Biochemist: This site poses an awkward chemical problem. The target is a bacterial aromatic ring hydroxylase, or perhaps one domain of it. Val96, Ala98, Met99 and Leu100 offer a greasy strip, yet charged Glu13, Arg16, Lys19, Asp29 and Lys95 lie around it. A binder has to bury the grease without leaving those charges unanswered.

Target sequence: MTTGTITDERVREALRTVKDPELNLNIIDLGLVYDVEVEDGNVHIAMTLTSPGCPAGPLILNDIHKTLRPLEGVKDVDVEIVWEPYWTPEKIDPKVRAMLGF

The binder is a nanobody, numbered sequentially along its chain.

Starting nanobody: QVQLVESGGSLVQPGGSLRLSCAASGRTDLILAMGWFRQAPGKEREFVAAIRWRGGGTNYADSAKGRFTLSRDNTKNTVYLQMNSLKPDDTAVYYCAALLEIIDGDRSYLEDYWGQGTQVTVSS

A model of the two together, with the target as the first chain:
Amino acid sequence: MTTGTITDERVREALRTVKDPELNLNIIDLGLVYDVEVEDGNVHIAMTLTSPGCPAGPLILNDIHKTLRPLEGVKDVDVEIVWEPYWTPEKIDPKVRAMLGF
Amino acid sequence: QVQLVESGGSLVQPGGSLRLSCAASGRTDLILAMGWFRQAPGKEREFVAAIRWRGGGTNYADSAKGRFTLSRDNTKNTVYLQMNSLKPDDTAVYYCAALLEIIDGDRSYLEDYWGQGTQVTVSS
Repeated sequence: MTTGTITDERVREALRTVKDPELNLNIIDLGLVYDVEVEDGNVHIAMTLTSPGCPAGPLILNDIHKTLRPLEGVKDVDVEIVWEPYWTPEKIDPKVRAMLGF
Repeated sequence: QVQLVESGGSLVQPGGSLRLSCAASGRTDLILAMGWFRQAPGKEREFVAAIRWRGGGTNYADSAKGRFTLSRDNTKNTVYLQMNSLKPDDTAVYYCAALLEIIDGDRSYLEDYWGQGTQVTVSS
């Protein structure tokens, strides 16, 4: 049981409950999360979406905040959507990509 | 959380056919996809074919297209790889693979599970 300190590892584990509803896969395994930084309970996430017009974007962002805010040790959550590099299916683990047909 | 058992590997002549089977047991309700990889001596394991458990879509490596057919028996949690027009460079250990979504509390993971492999040898 972790008390008082949140880590980037714990944040990434929690983000595995956040799915892209169009692909029905979690955002970590999809390779959408580029970076997680945690300093004194302040969580910064750099991530992307499958496209700039992705209709699931607001849903994913809300789910991220809903998932992370209740975690012990989290003071603030900042999510930065970035477009460089653009996401491609090659961001997915090669074995997963092959088996799911991306 | 699953156990995969391959069968059907054998020695065959060039141009011959062979059918591989892979039966899954255990938490088969968690399977997202099942398929086949192969590894020839001194080479990296490479994708051959896979089928998605929901929706049934199949995909094949370029080396398998037109010669190999993947099929599934839902009632037995089994996939089959029908290999036709076999060539000596198809010689390899063929591994069954399953991709599962594991849910543990508020976390999920994609994990791959593997069989022990079955040897296919196409004599030159």

Structural biologist: One caution first: the structures and the binding outcomes here all come from computation, and none has been measured.

Biochemist: Begin with E101D. The binder's Glu101, in CDR3, forms a salt bridge with the target's Lys19. What does the shorter acid do?

Structural biologist: Predicted binding is essentially unchanged, so the starting design remains the running best. Asp101 keeps the salt bridge with Lys19. Presumably the negative charge matters more here than the side chain's length.

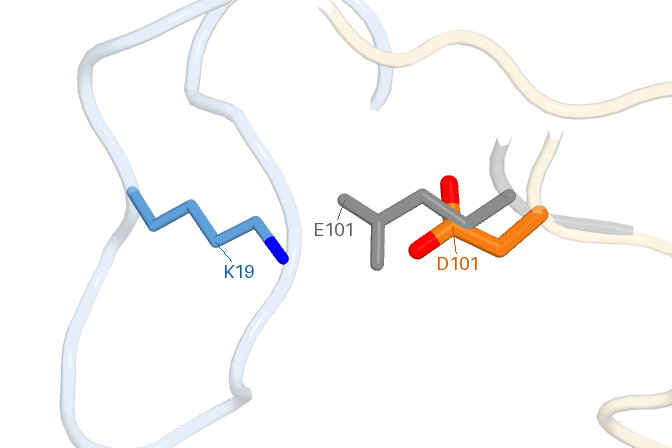
E101D beside the target's Lys19, with the old side chain in gray, the new one in orange and the target in blue. In every panel, a dashed line is a polar contact in that particular model; the text goes by what most predictions agree on, which may be fewer bonds.

Biochemist: Next is M34Y. Met34, in CDR1, makes only slight contact with the target's Met99. Does a large aromatic help?

Structural biologist: The mutant scores about level with the running best, which stays as it was. Tyr34 also makes only slight contact with Met99. Elsewhere, the binder's Arg107 gains contacts with Thr17 and Asp63, but they bring no predicted benefit. The mutation probably changes too little at the interface to matter.

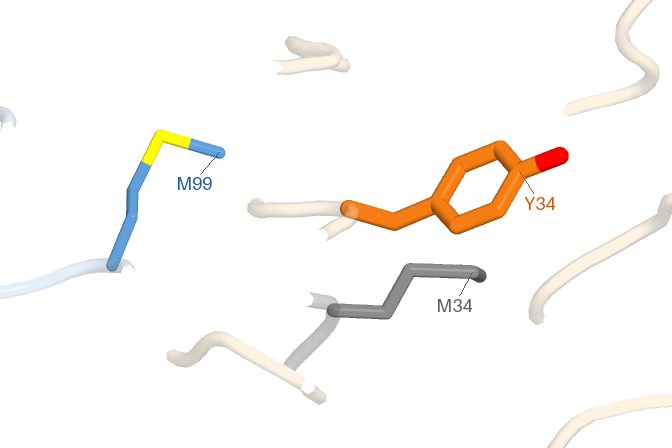
M34Y near the target's Met99.

Biochemist: Then R52P. Arg52, in CDR2, packs against Leu100, and its side chain hydrogen-bonds to that residue's backbone. Proline can't replace that hydrogen bond.

Structural biologist: Even so, the mutant is predicted to bind about as well as the running best, and the starting design is kept. Pro52 loses both Leu100 contacts and just grazes Met99. Arg107 picks up polar contacts with Thr17, Asp63 and Thr67, which may offset the loss.

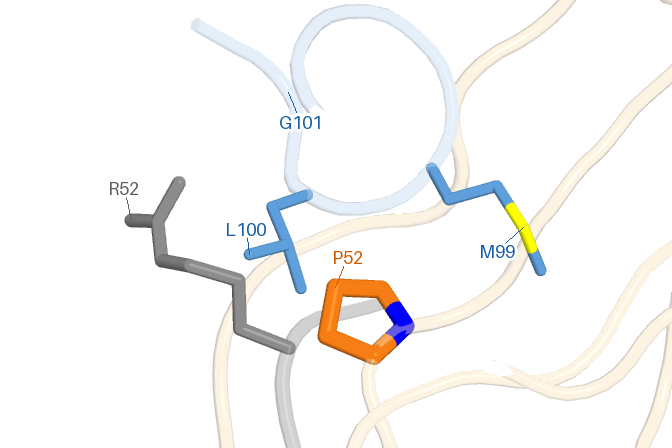
R52P with the target's Met99, Leu100 and Gly101.

Biochemist: In CDR3, R107Y replaces an arginine that packs against Glu13 and forms a salt bridge with it. What follows from giving up the charge?

Structural biologist: No clear change in predicted binding, so nothing is carried forward. Tyr107 still packs against Glu13, though without the salt bridge, and the binder's Asp112 loses its own salt bridge with Lys95. The retained packing may compensate in part.

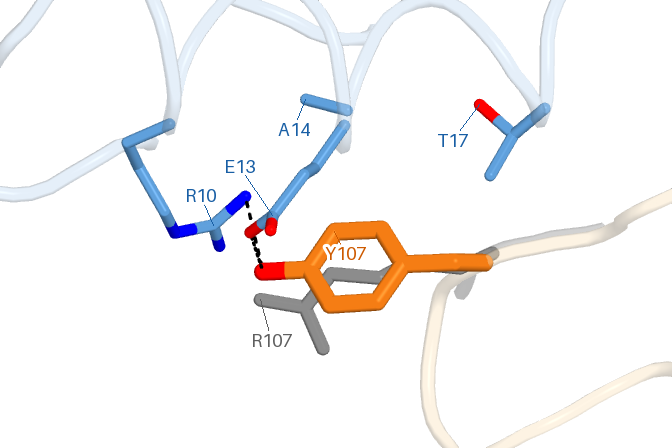
R107Y with the target's Arg10, Glu13, Ala14 and Thr17.

Biochemist: A50W puts the largest side chain in place of one of the smallest. Ala50, in CDR2, packs against Met99.

Structural biologist: This mutant is a far poorer predicted binder, and the starting design stands. The model finds no binding arrangement it can trust, so there are no new contacts to read. The likely problem is bulk: tryptophan may not fit where alanine sits close to Met99.

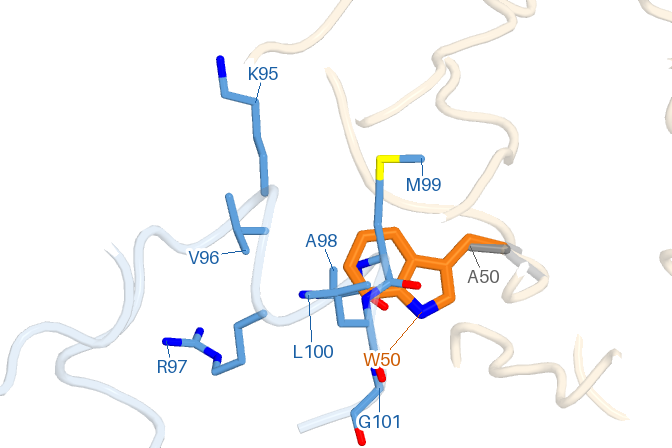
A50W, laid onto the earlier design's pose, with target residues Lys95 to Gly101.

Biochemist: Now D112F. Asp112, in CDR3, has a salt bridge with Lys95. The mutation swaps a charge for an aromatic ring.

Structural biologist: It scores far above the starting design and becomes the running best. Phe112 packs against Lys95, Val96 and Met99, while the binder's Phe47 adds packing on Met99. Arg107 and Ser108 also gain contacts with Arg16. A plausible reason is that a large nonpolar ring covers this greasy patch better than a small charged group, even at the cost of the salt bridge.

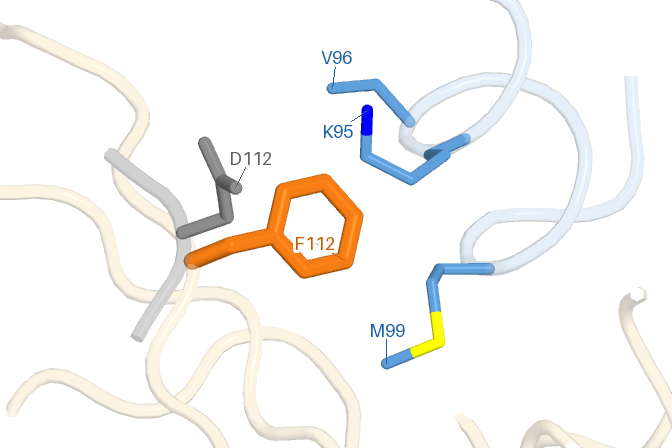
D112F with the target's Lys95, Val96 and Met99.

Biochemist: With Phe112 in place, take R52K. Arg52 still packs against Leu100 and hydrogen-bonds to its backbone.

Structural biologist: Predicted binding barely moves, and the D112F design remains the running best. Lys52 reproduces both contacts, although the binder's Ala97 loses its packing on Met99. Lysine is also long and positively charged, which fits the similar result.

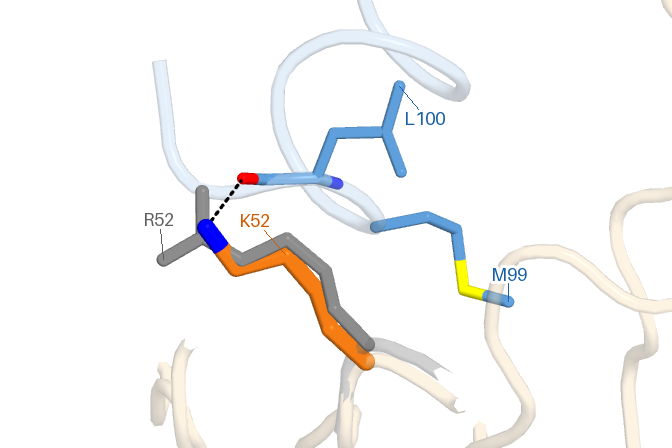
R52K with the target's Met99 and Leu100.

Biochemist: S108Q lengthens a polar side chain in CDR3. Ser108 hydrogen-bonds with Arg16 and Asn26, largely through its backbone.

Structural biologist: The mutant is predicted to bind far worse, so serine stays. Gln108 only skims Arg16, Thr17, Lys19 and Asn26, and the hydrogen bonds are gone. Neighboring Arg107 loses its packing on Arg16, and Tyr109 loses its contacts with Glu13. The larger side chain seems not to be accommodated in this version of the loop.

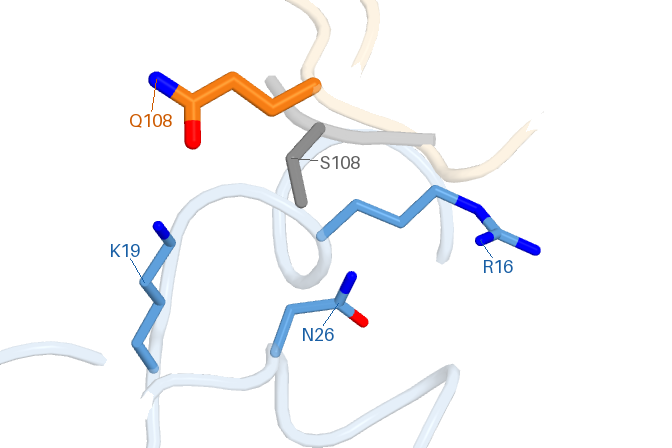
S108Q with the target's Arg16, Lys19 and Asn26.

Biochemist: D106G is two positions earlier in the same loop. Asp106 packs against Thr17, and glycine removes the side chain altogether.

Structural biologist: This one is a better predicted binder, so the running best now carries D112F/D106G. Gly106 makes only marginal contact with Arg16 and Thr17. The contacts therefore don't explain the gain; extra backbone freedom from glycine is one possibility.

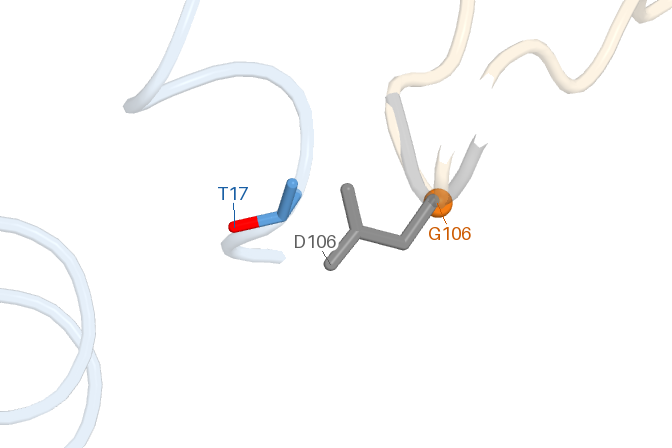
D106G beside the target's Thr17.

Biochemist: G35S is a small step in size. Gly35, in CDR1, only just reaches Met99.

Structural biologist: Small or not, predicted binding is greatly reduced, and Gly35 is retained. The model again settles on no reliable placement for the binder. So slight a contact can't account for so large a loss, though even serine's modest bulk may be unwelcome there.

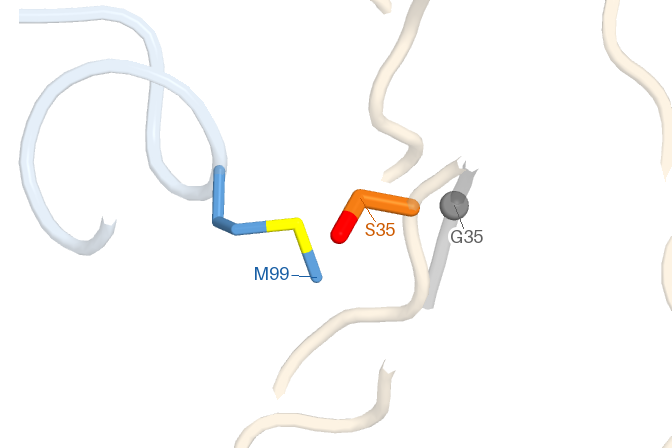
G35S, laid onto the earlier design's pose, near the target's Met99.

Biochemist: Return to S108Q, this time with Gly106 nearby. Ser108 hydrogen-bonds with Arg16 and Asn26 and packs against Asn26.

Structural biologist: In this setting the mutant scores above the running best and replaces it, giving D112F/D106G/S108Q. Gln108 keeps the backbone hydrogen bonds to Arg16 and Asn26. Its side chain adds hydrogen bonds to the backbones of Asn24 and Asn26, and it packs against Lys19, Leu25 and Asn26. The same mutation fared far worse with Asp106, so its value appears to depend on Gly106, which may let the loop make room for the longer side chain.

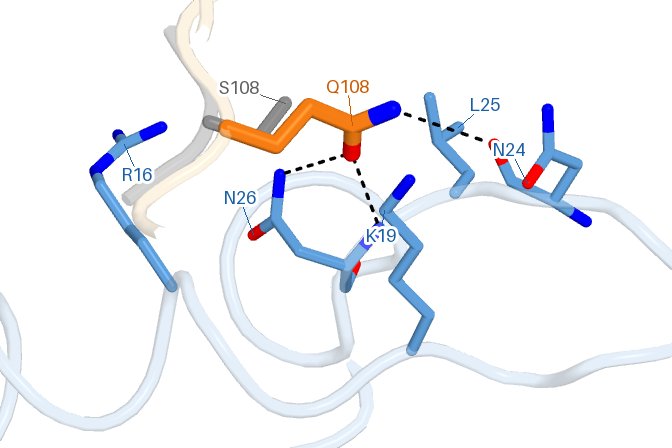
S108Q with the target's Arg16, Lys19, Asn24, Leu25 and Asn26.

Biochemist: What about M34V, a smaller nonpolar residue at the CDR1 position that lightly touches Met99?

Structural biologist: Its predicted binding is on a par with the running best, which doesn't change. Val34 has the same light contact with Met99. Like tyrosine earlier, valine suggests that this position has little direct influence.

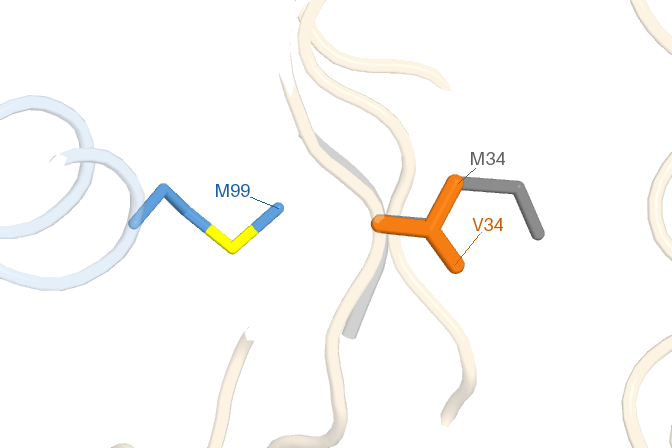
M34V near the target's Met99.

Biochemist: A98Y offers a big aromatic in CDR3, where Ala98 has a minor contact with Met99.

Structural biologist: The prediction shows no real difference, and Ala98 stays. Tyr98 gains no meaningful hold on Met99, and the binder's Phe112 loses its packing on Val96. Added size seems to earn nothing when it doesn't add contact.

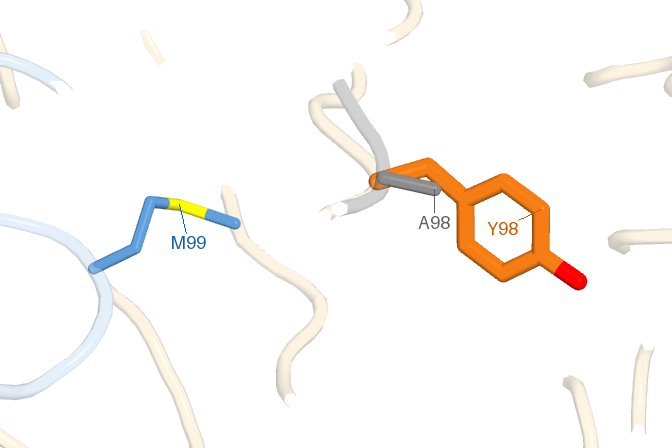
A98Y near the target's Met99.

Biochemist: Next door, A97V is a gentler enlargement. Ala97 also meets Met99 only lightly.

Structural biologist: It comes out roughly even with the running best, so alanine is kept. Val97 does pack against Met99, but the binder's Leu99 loses its contact with Val96. One nonpolar contact may simply be traded for another.

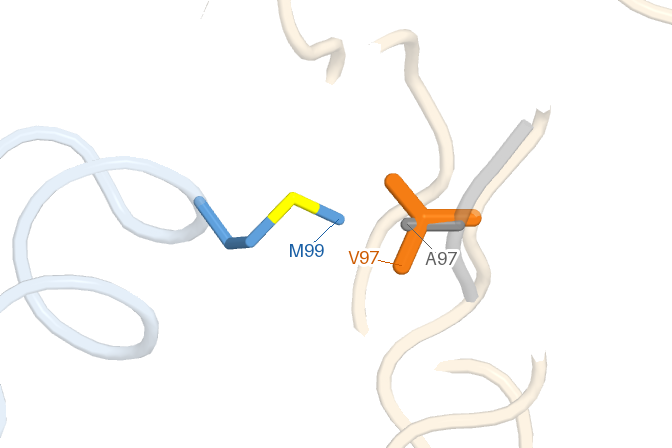
A97V with the target's Met99.

Biochemist: R107F revisits the arginine. In the running best, Arg107 packs against Glu13, Arg16 and Thr17.

Structural biologist: The mutant is a much poorer predicted binder, and Arg107 remains. Phe107 packs against Ala14 and Thr17 but loses Glu13 and Arg16. Phenylalanine has no polar group to offer these charged neighbors, whereas tyrosine, which was tolerated in the starting design, has a hydroxyl and kept its contact with Glu13. The two were tried in different backgrounds, so the comparison is only suggestive.

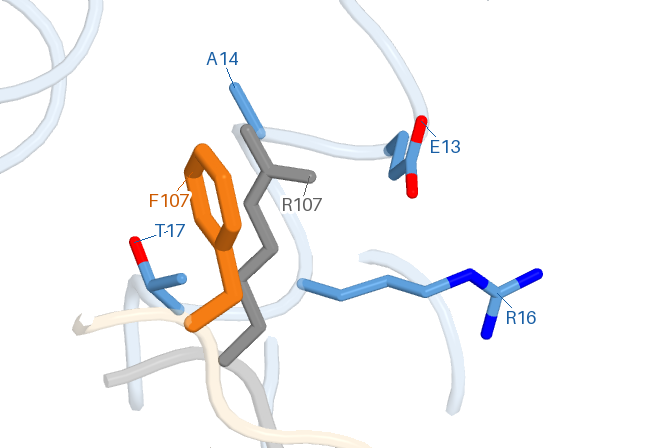
R107F with the target's Glu13, Ala14, Arg16 and Thr17.

Biochemist: And R52V? Arg52 has the same packing and backbone hydrogen bond at Leu100 as before.

Structural biologist: Predicted binding is again about the same, and the running best is unaltered. Val52 keeps the packing on Leu100 but not the hydrogen bond. The binder's Asn59 shifts its hydrogen bond from the backbone of Ala98 to that of Met99. Losing arginine's polar contact seems affordable here.

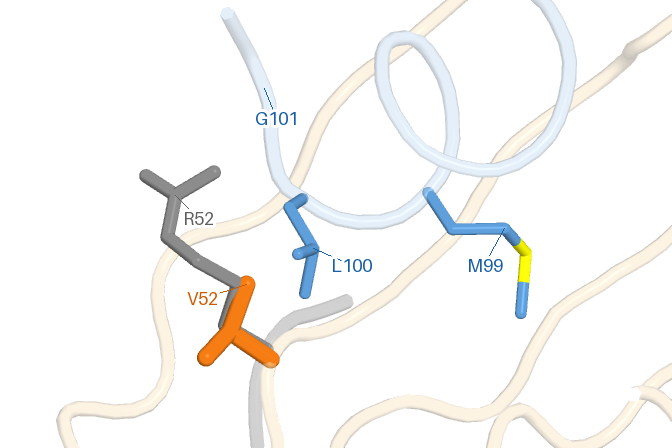
R52V with the target's Met99, Leu100 and Gly101.

Biochemist: Which design finishes on top?

Structural biologist: D112F/D106G/S108Q, which is predicted to bind far better than the starting nanobody.

Final nanobody: QVQLVESGGSLVQPGGSLRLSCAASGRTDLILAMGWFRQAPGKEREFVAAIRWRGGGTNYADSAKGRFTLSRDNTKNTVYLQMNSLKPDDTAVYYCAALLEIIDGGRQYLEFYWGQGTQVTVSS

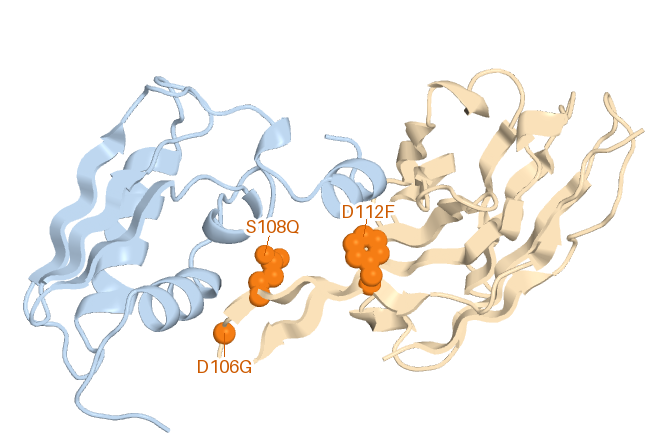
The whole final complex, with the target in pale blue, the binder in pale orange and the changed side chains as orange spheres.

Biochemist: So what does this target want from a binder?

Structural biologist: The predictions favor a nonpolar surface around Met99. Phe37, Phe47, Leu99 and Phe112 supply large side chains, while Ala33 and Ala50 pack close with small ones. Phe112 is the clearest gain, since it was tested alone against the start. Avoid tryptophan at 50 and serine at 35.

Biochemist: And around the charges?

Structural biologist: Keep an acid at 101 for Lys19; either length serves. Arginine at 107 suits Glu13, Arg16 and Thr17. Tyrosine was tolerated there in the starting design, but phenylalanine looks like a poor choice in the later one. Glutamine at 108 can reach Asn24 and Asn26, but the predictions support it only alongside Gly106, and both were tested only with Phe112 present. Positions 34 and 52 tolerate varied side chains, so they look like weak places to seek improvement.